# Mutating a minibinder against Aphanomyces peptide deformylase

The target was peptide deformylase from Aphanomyces.

Target sequence: MGKQSRNKKKQRAIAMHRLVYLGNSALRKMSVPVKDVKEIVPIVKSMKSIVREYQGLGLAAPQIGVNQRFFLMIEQVPGDEDAEFTYEAVINPVITSASSTVTKDFEGCLSFPGYQGIVPRASEIQVAYTTLDGRKVENRTLTDLHARVFQHELDHLDGVMFLDKSDISALIHEDEFRNMDTLDLHLLLKDD

Starting binder sequence: MTELEKRILEKQRRDYKKFIENGYSKEEALKIIEHFALVEGWEPREKLIYYKVWLKLKKEVLQ

Predicted structure:
Amino acid sequence: MGKQSRNKKKQRAIAMHRLVYLGNSALRKMSVPVKDVKEIVPIVKSMKSIVREYQGLGLAAPQIGVNQRFFLMIEQVPGDEDAEFTYEAVINPVITSASSTVTKDFEGCLSFPGYQGIVPRASEIQVAYTTLDGRKVENRTLTDLHARVFQHELDHLDGVMFLDKSDISALIHEDEFRNMDTLDLHLLLKDD
Amino acid sequence: MTELEKRILEKQRRDYKKFIENGYSKEEALKIIEHFALVEGWEPREKLIYYKVWLKLKKEVLQ
Repeated sequence: MGKQSRNKKKQRAIAMHRLVYLGNSALRKMSVPVKDVKEIVPIVKSMKSIVREYQGLGLAAPQIGVNQRFFLMIEQVPGDEDAEFTYEAVINPVITSASSTVTKDFEGCLSFPGYQGIVPRASEIQVAYTTLDGRKVENRTLTDLHARVFQHELDHLDGVMFLDKSDISALIHEDEFRNMDTLDLHLLLKDD
Repeated sequence: MTELEKRILEKQRRDYKKFIENGYSKEEALKIIEHFALVEGWEPREKLIYYKVWLKLKKEVLQ
């Protein structure tokens, strides 16, 4: 009974997981720690399917209506034309230190589609977390893109979205972003 | 190349030219354009297309 019932619950959970969007209460809740990594494995698999479909840089569990403290983060940007993005599951994450150096860059969110905004983030952070196979990462340095993604996804676990840290009057719709000269976008990051 | 890829390449060529005209080196321009191809990844369902097209631009301007 228990094993077969547990398998049916896993299959239903995978089939039910979809992105939620701004206005869904899950995006504003504080997520609870993961106690048993084995229990989130099927959820992580579902999240990998979703983030691959959208080719996102990361995806936090609240974005699929699951208020547990884990997210996916892009591992490496592929250098080859046939490569796909791969994703690491980051469980019970904490930032243990952050640089005083702050860099502005554009961010967007799969749960707030169509807009990007400029967000200041620490350029370098030290982090700790648990991997999907249960291994403890206790002192990893992240810089630039990975530091930004980690901070962005960790905010989701605290019910914080990038738009809370951006000037909402200066958001840029994706169609305008794509039509702007890249030089002009680059210079916007230099403005104070 | 698909029509979408051709349009992206034309945009990236224009961006590259504009960076060069404004005093950026080839390496600086390519790195900035690469970055914005990846920033499409916060939103775009087609981030790999932008990056793959950038690889063509890189080959074109570094020959």

All structures and effects on binding described here came from computational prediction, not from laboratory measurement.

## Lys11His + Phe36Tyr + Trp42Phe

Binder Lys11, in helix 1, hydrogen-bonded to the target's Met180 backbone. In helix 2, Phe36 lay against target Phe106, Phe177, Thr182, Leu185 and His186, while Trp42 filled a target pocket including Leu57, Arg148, Val149 and His152 and bonded to the Phe106 backbone.

The mutant was expected to be a weaker binder and was dropped. His11 lost its bond, and Tyr36 traded target Phe177 for Leu189. Phe42 gained a backbone bond to target Cys109 but lost Arg148 and the Phe106 bond, plausibly because it lacks tryptophan's bulk and ring NH.

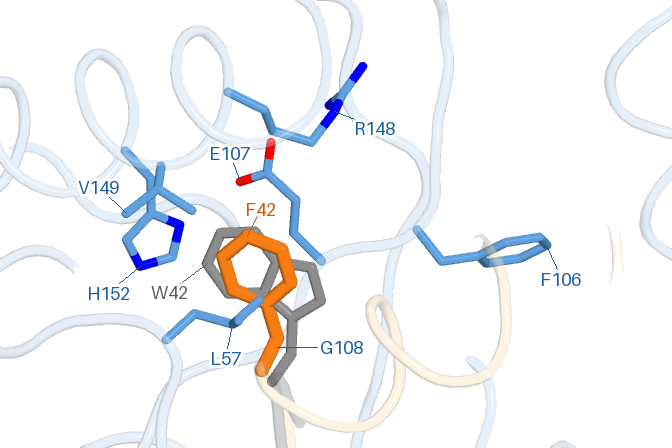
Trp42Phe (old side chain gray, new orange) is shown among target residues (blue) including Leu57, Phe106 and His152. Only one of the repeated predictions is pictured each time, with dashes for its possible hydrogen bonds; a bond that most other predictions lack is treated as absent in the text.

## Arg45Gly

Arg45, in the binder loop after helix 2, only grazed target Glu53, Tyr54 and Gln55. Glycine was predicted to boost binding, and this mutant became the parent sequence. Gly45 itself made little contact, but the backbone of binder Val39 gained a bond to target Gln116. A more flexible loop may have seated its neighbors better.

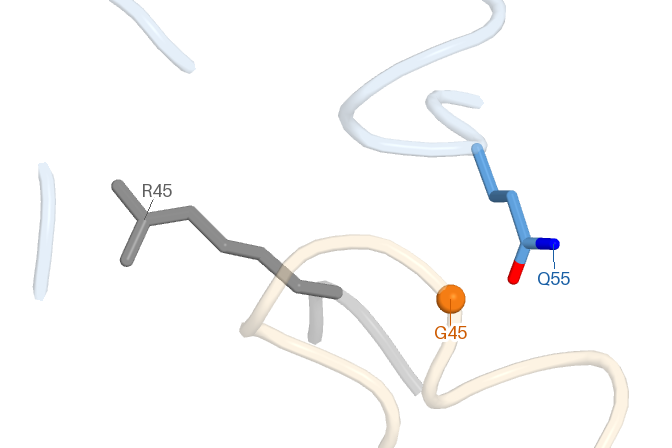
Arg45Gly is shown near target Gln55, with the old binder overlaid on the new pose.

## Tyr24Phe + Pro44Asp + Tyr50Asn

Among the binder's loops, Tyr24 touched target Leu183 and His186, and Pro44 touched target Glu53 and Tyr54. Tyr50, in helix 3, skimmed target Arg178.

Predicted binding was essentially unchanged, so the parent sequence stayed. Phe24 kept both contacts, suggesting a dispensable hydroxyl, and Asn50 had no stable partner. Asp44 formed a salt bridge with target Arg178, perhaps offset by repulsion from nearby Glu174.

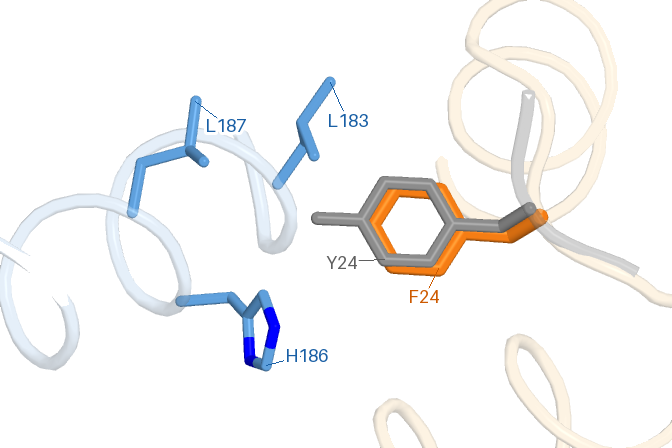
Tyr24Phe is shown beside target Leu183, His186 and Leu187.

## Glu43Asn

Binder loop residue Glu43 sat near the like-charged target Glu174. Asparagine was expected neither to help nor to hurt, and was not kept. It bonded to the target's Gly114 backbone, and binder Trp42 regained its bond to target Phe106. These contacts did not explain the flat result.

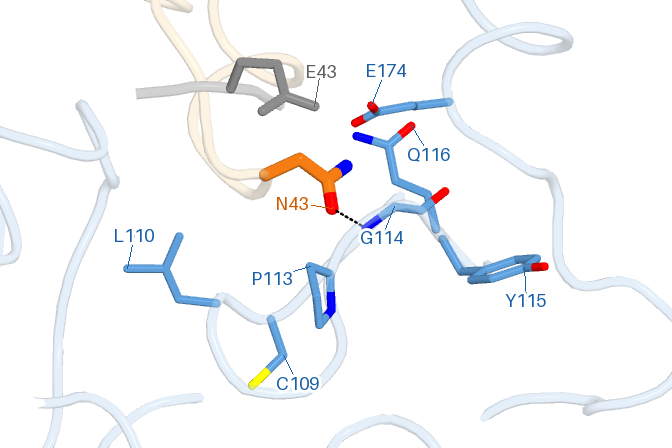
Glu43Asn is shown near target Gly114 and Glu174, with the old binder overlaid on the new pose.

## Phe19Tyr + Ile32Val + Phe36Leu

Binder Phe19, in helix 1, and Ile32 and Phe36, in helix 2, all converged on target His186. Mutating them together was predicted to diminish binding sharply, and the parent sequence was retained. Tyr19 added a hydrogen bond to His186 and Val32 still touched it, but Leu36 no longer did. Looser packing around this histidine was a possible cause.

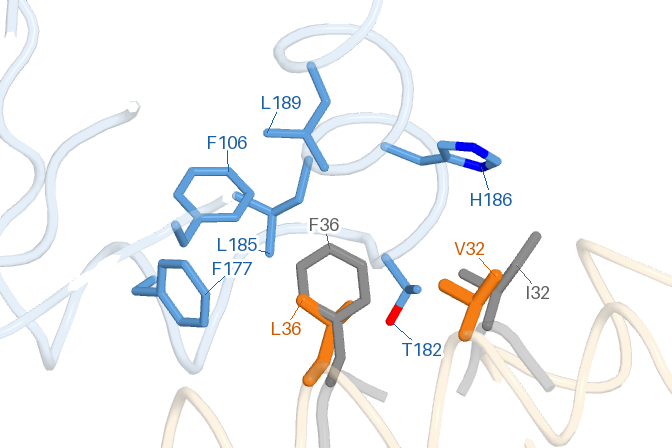
Phe36Leu and Ile32Val are shown with target Phe106, Phe177 and His186.

## Phe19Trp + Glu46Lys

Binder Phe19 rested on target Thr182, Leu183 and His186, and loop residue Glu46 formed a salt bridge with target Arg178. The pair of mutations was expected to hurt and was discarded. Lys46 lost the bridge. Trp19 added a bond to Thr182, but its bulk may have displaced binder Asn22 and Tyr24, which both lost their packing.

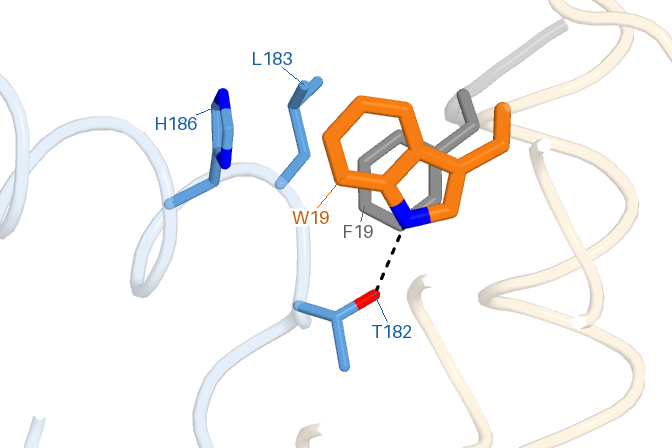
Phe19Trp is shown against target Thr182, Leu183 and His186.

## Leu55Asn

Leu55, in binder helix 3, leaned on target Glu81. Asparagine left predicted binding about level and was not adopted. It merely brushed target Gly79, Asp80 and Glu81, suggesting that leucine's contact with this acidic loop was worth little.

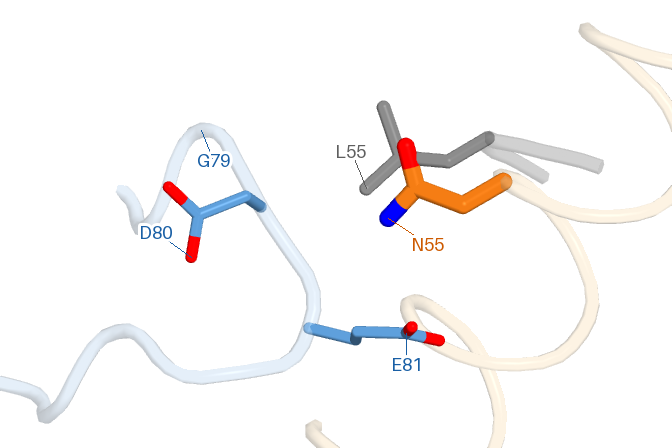
Leu55Asn is shown beside target Gly79, Asp80 and Glu81.

## Lys11Thr + Phe36Ile + Pro44Val

In the parent sequence, Lys11 bonded to target Met180 and Thr182, Phe36 spanned target Phe106 and His186, and Pro44 touched target Glu53 and Tyr54.

This mutant was expected to be a much weaker binder and was set aside. Thr11 had no lasting contact, Ile36 lost His186, and Val44 only grazed Tyr54. Shorter reach at positions 11 and 36 probably contributed, though no mutation was isolated.

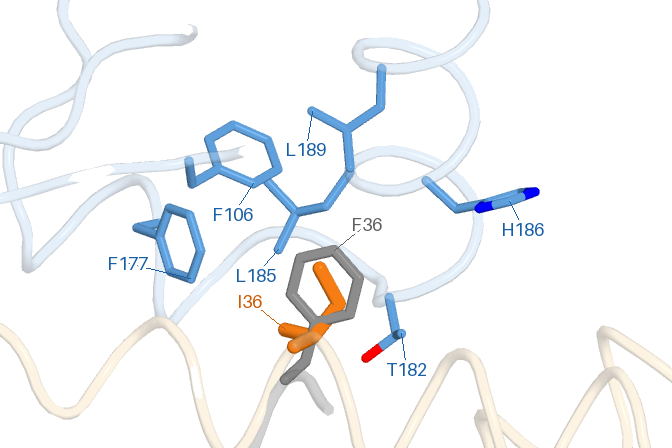
Phe36Ile is shown among target Phe106, Phe177, Leu185 and His186.

## Lys11Tyr + Asn22Phe

Along binder helix 1, Lys11 bonded to target Met180 and Thr182, and Asn22 touched target Leu183. The two aromatic replacements were predicted to diminish binding and were dropped. Phe22 additionally reached target Leu187, but Tyr11 found no steady partner, and binder Tyr24 exchanged its packing for a bond to target His186. The losses apparently outweighed the added hydrophobic contact.

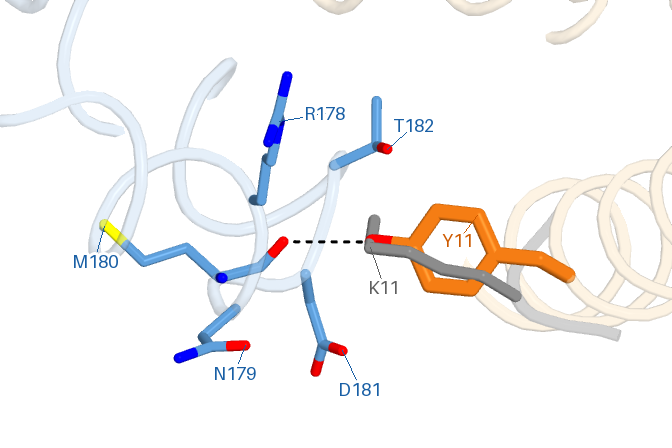
Lys11Tyr is shown near target Asn179, Met180 and Thr182.

## Lys11Pro + Gly45Pro + Tyr51Leu

Binder Lys11 held target Met180 and Thr182, Gly45 skimmed target Glu53 and Gln55, and Tyr51, in helix 3, met target Val77.

A weaker binder was expected from these mutations, so the parent sequence stood. Pro45 settled against target Gln55 and Leu51 added target Phe85, but Pro11 lost both bonds. The prolines may also have strained helix 1 and stiffened the loop.

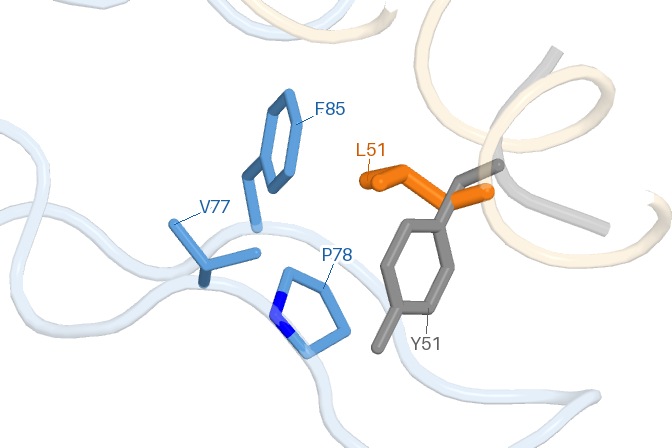
Tyr51Leu is shown with target Val77, Pro78 and Phe85.

## Val39Thr + Lys52Gly

Val39, in binder helix 2, touched target Phe177 and bonded through its backbone to target Gln116. Lys52, in helix 3, scarcely reached target Glu81.

Predicted binding held steady, and neither mutation was kept. Thr39 lost Phe177 but preserved the backbone bond, while Gly52 remained marginal. Neither original side chain seemed essential.

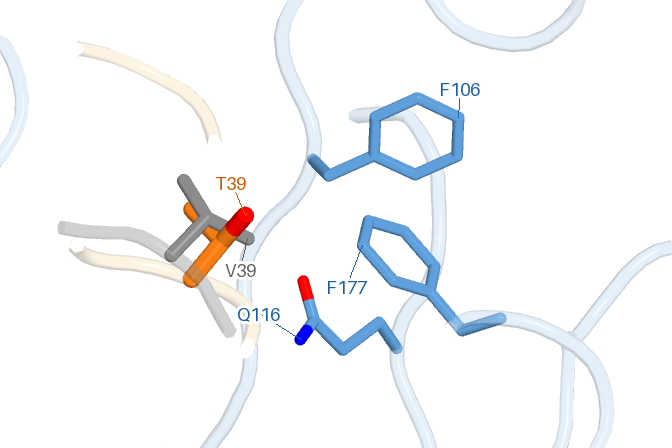
Val39Thr is shown with target Phe106, Gln116 and Phe177.

## Asp15Glu + Tyr24Phe + Leu38Ile

Asp15, in binder helix 1, bonded to both the backbone and side chain of target Thr182. Binder Tyr24 touched target Leu183 and His186, and Leu38, in helix 2, touched target Val77.

The combination was expected to hurt greatly and was discarded. Phe24 kept its contacts and Ile38 added target Leu57. Glu15 lost the backbone bond, however, and the bonds from binder Lys11 and Val39 to target Met180 and Gln116 also disappeared. Glutamate's extra carbon may have upset a closely spaced polar network.

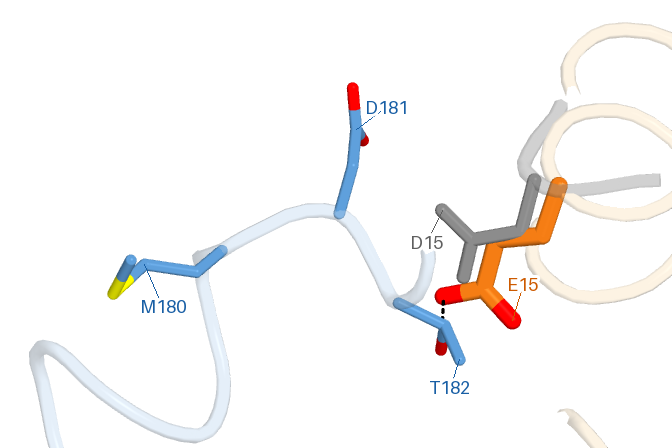
Asp15Glu is shown beside target Met180, Asp181 and Thr182.

## Ile32Val + Gly45Ser

Binder Ile32 rested on target His186, and Gly45 lay lightly against target Glu53 and Gln55. These mutations were predicted to diminish binding and were not retained. Val32 kept its contact and Ser45 bonded to target Glu174, so the contacts offered no clear explanation.

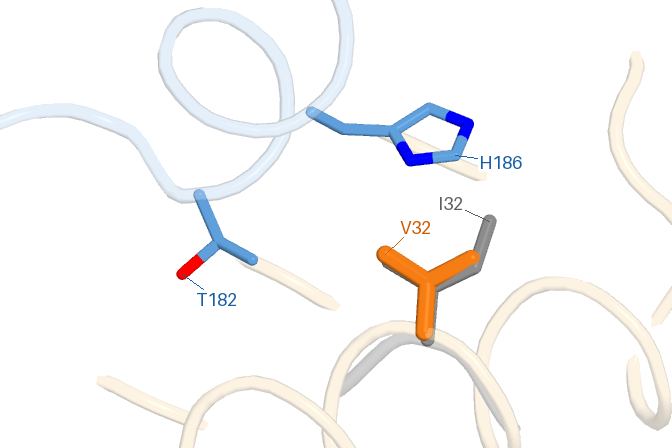
Ile32Val is shown with target Thr182 and His186.

## Glu43Asn + Leu48Phe

Binder Glu43 lay near target Glu174, while Leu48, in helix 3, touched target Gln55 and Phe85. Expected to be a stronger binder, this mutant became the parent sequence.

Asn43 bonded to the backbones of target Gly114 and Tyr115, and Phe48 kept leucine's contacts while adding target Ile74. Since Glu43Asn alone had been neutral, the gain probably came from the larger ring's packing, alone or in concert with Asn43.

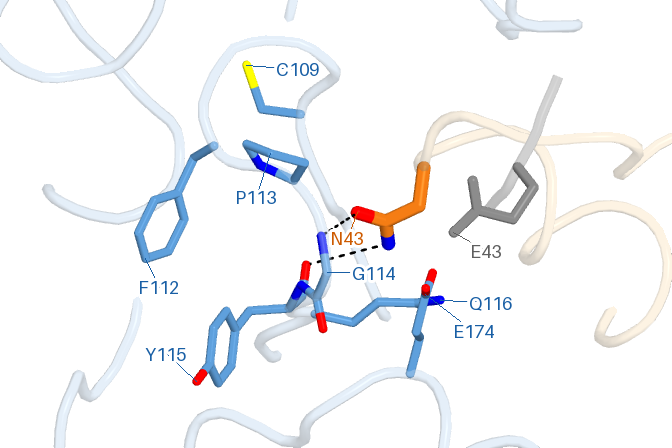
Glu43Asn is shown near target Gly114, Tyr115 and Glu174, with the old binder overlaid on the new pose.

## Phe36Met + Glu40Phe + Gly41Asn

In binder helix 2, Phe36 covered the target patch around Phe106, Phe177 and His186. Glu40 formed a salt bridge with target Arg178, and Gly41 shared a backbone bond with target Leu57. The three mutations were predicted to boost binding and were carried forward.

Met36 gave up target Phe177 and Leu189 but, unlike leucine or isoleucine, still reached His186. Phe40 replaced the salt bridge with packing against target Phe177 and Arg178. Asn41 kept its backbone bond, added one to the target's Gln55 backbone, and touched Leu57 and Phe85. Broader packing was a plausible cause, though the credit could not be divided.

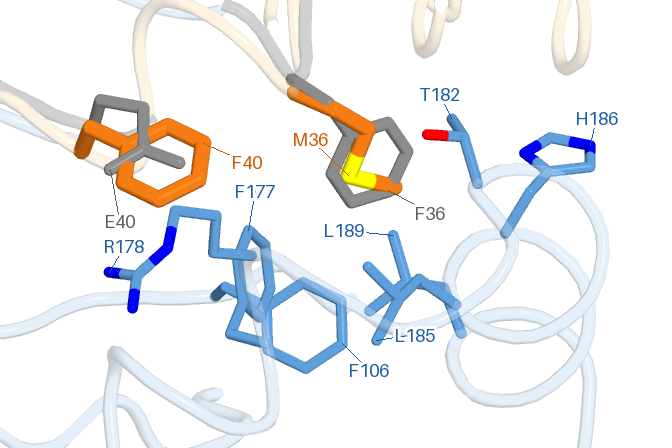
Phe36Met and Glu40Phe are shown with target Phe106, Phe177, Arg178 and His186.

## Phe36Met + Glu40Phe + Gly41Asn + Glu43Asn + Arg45Gly + Leu48Phe

The best design carried these six mutations. It had a confidently modelled interface and was expected to be a much stronger binder than the starting sequence.

Final binder sequence: MTELEKRILEKQRRDYKKFIENGYSKEEALKIIEHMALVFNWNPGEKFIYYKVWLKLKKEVLQ

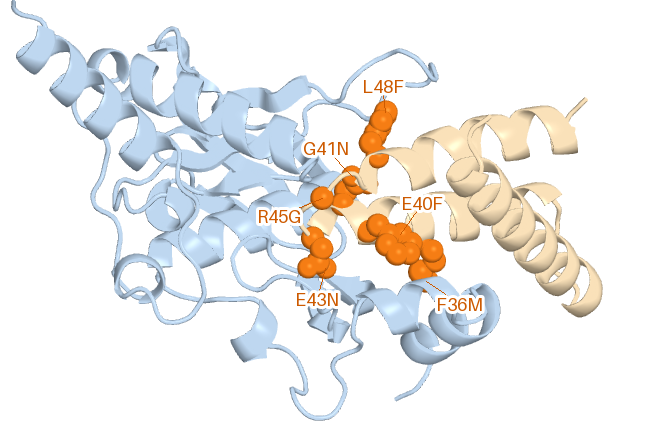
The final complex is shown with the target pale blue, the binder pale orange and the mutated side chains as orange spheres.

The predictions favored a binder with Trp42 in the target pocket lined by Leu57, Val149 and His152, and with Lys11 and Asp15 hydrogen-bonding to target Met180 and Thr182. Around target His186, they favored hydrophobic binder residues: Phe19, Ile32 and a long-reaching methionine or phenylalanine at 36. Predicted gains came with glycine at binder position 45, and with combinations placing aromatic rings at 40 and 48 and asparagines that bonded to the target backbone at 41 and 43.

Binder positions 24, 39, 50, 52 and 55 tolerated the substitutions tried in the neutral mutants. The predictions disfavored replacing Lys11, lengthening Asp15, enlarging Phe19, shrinking Ile32 or Trp42, and putting leucine or isoleucine at 36, although each of these was tested only alongside other mutations.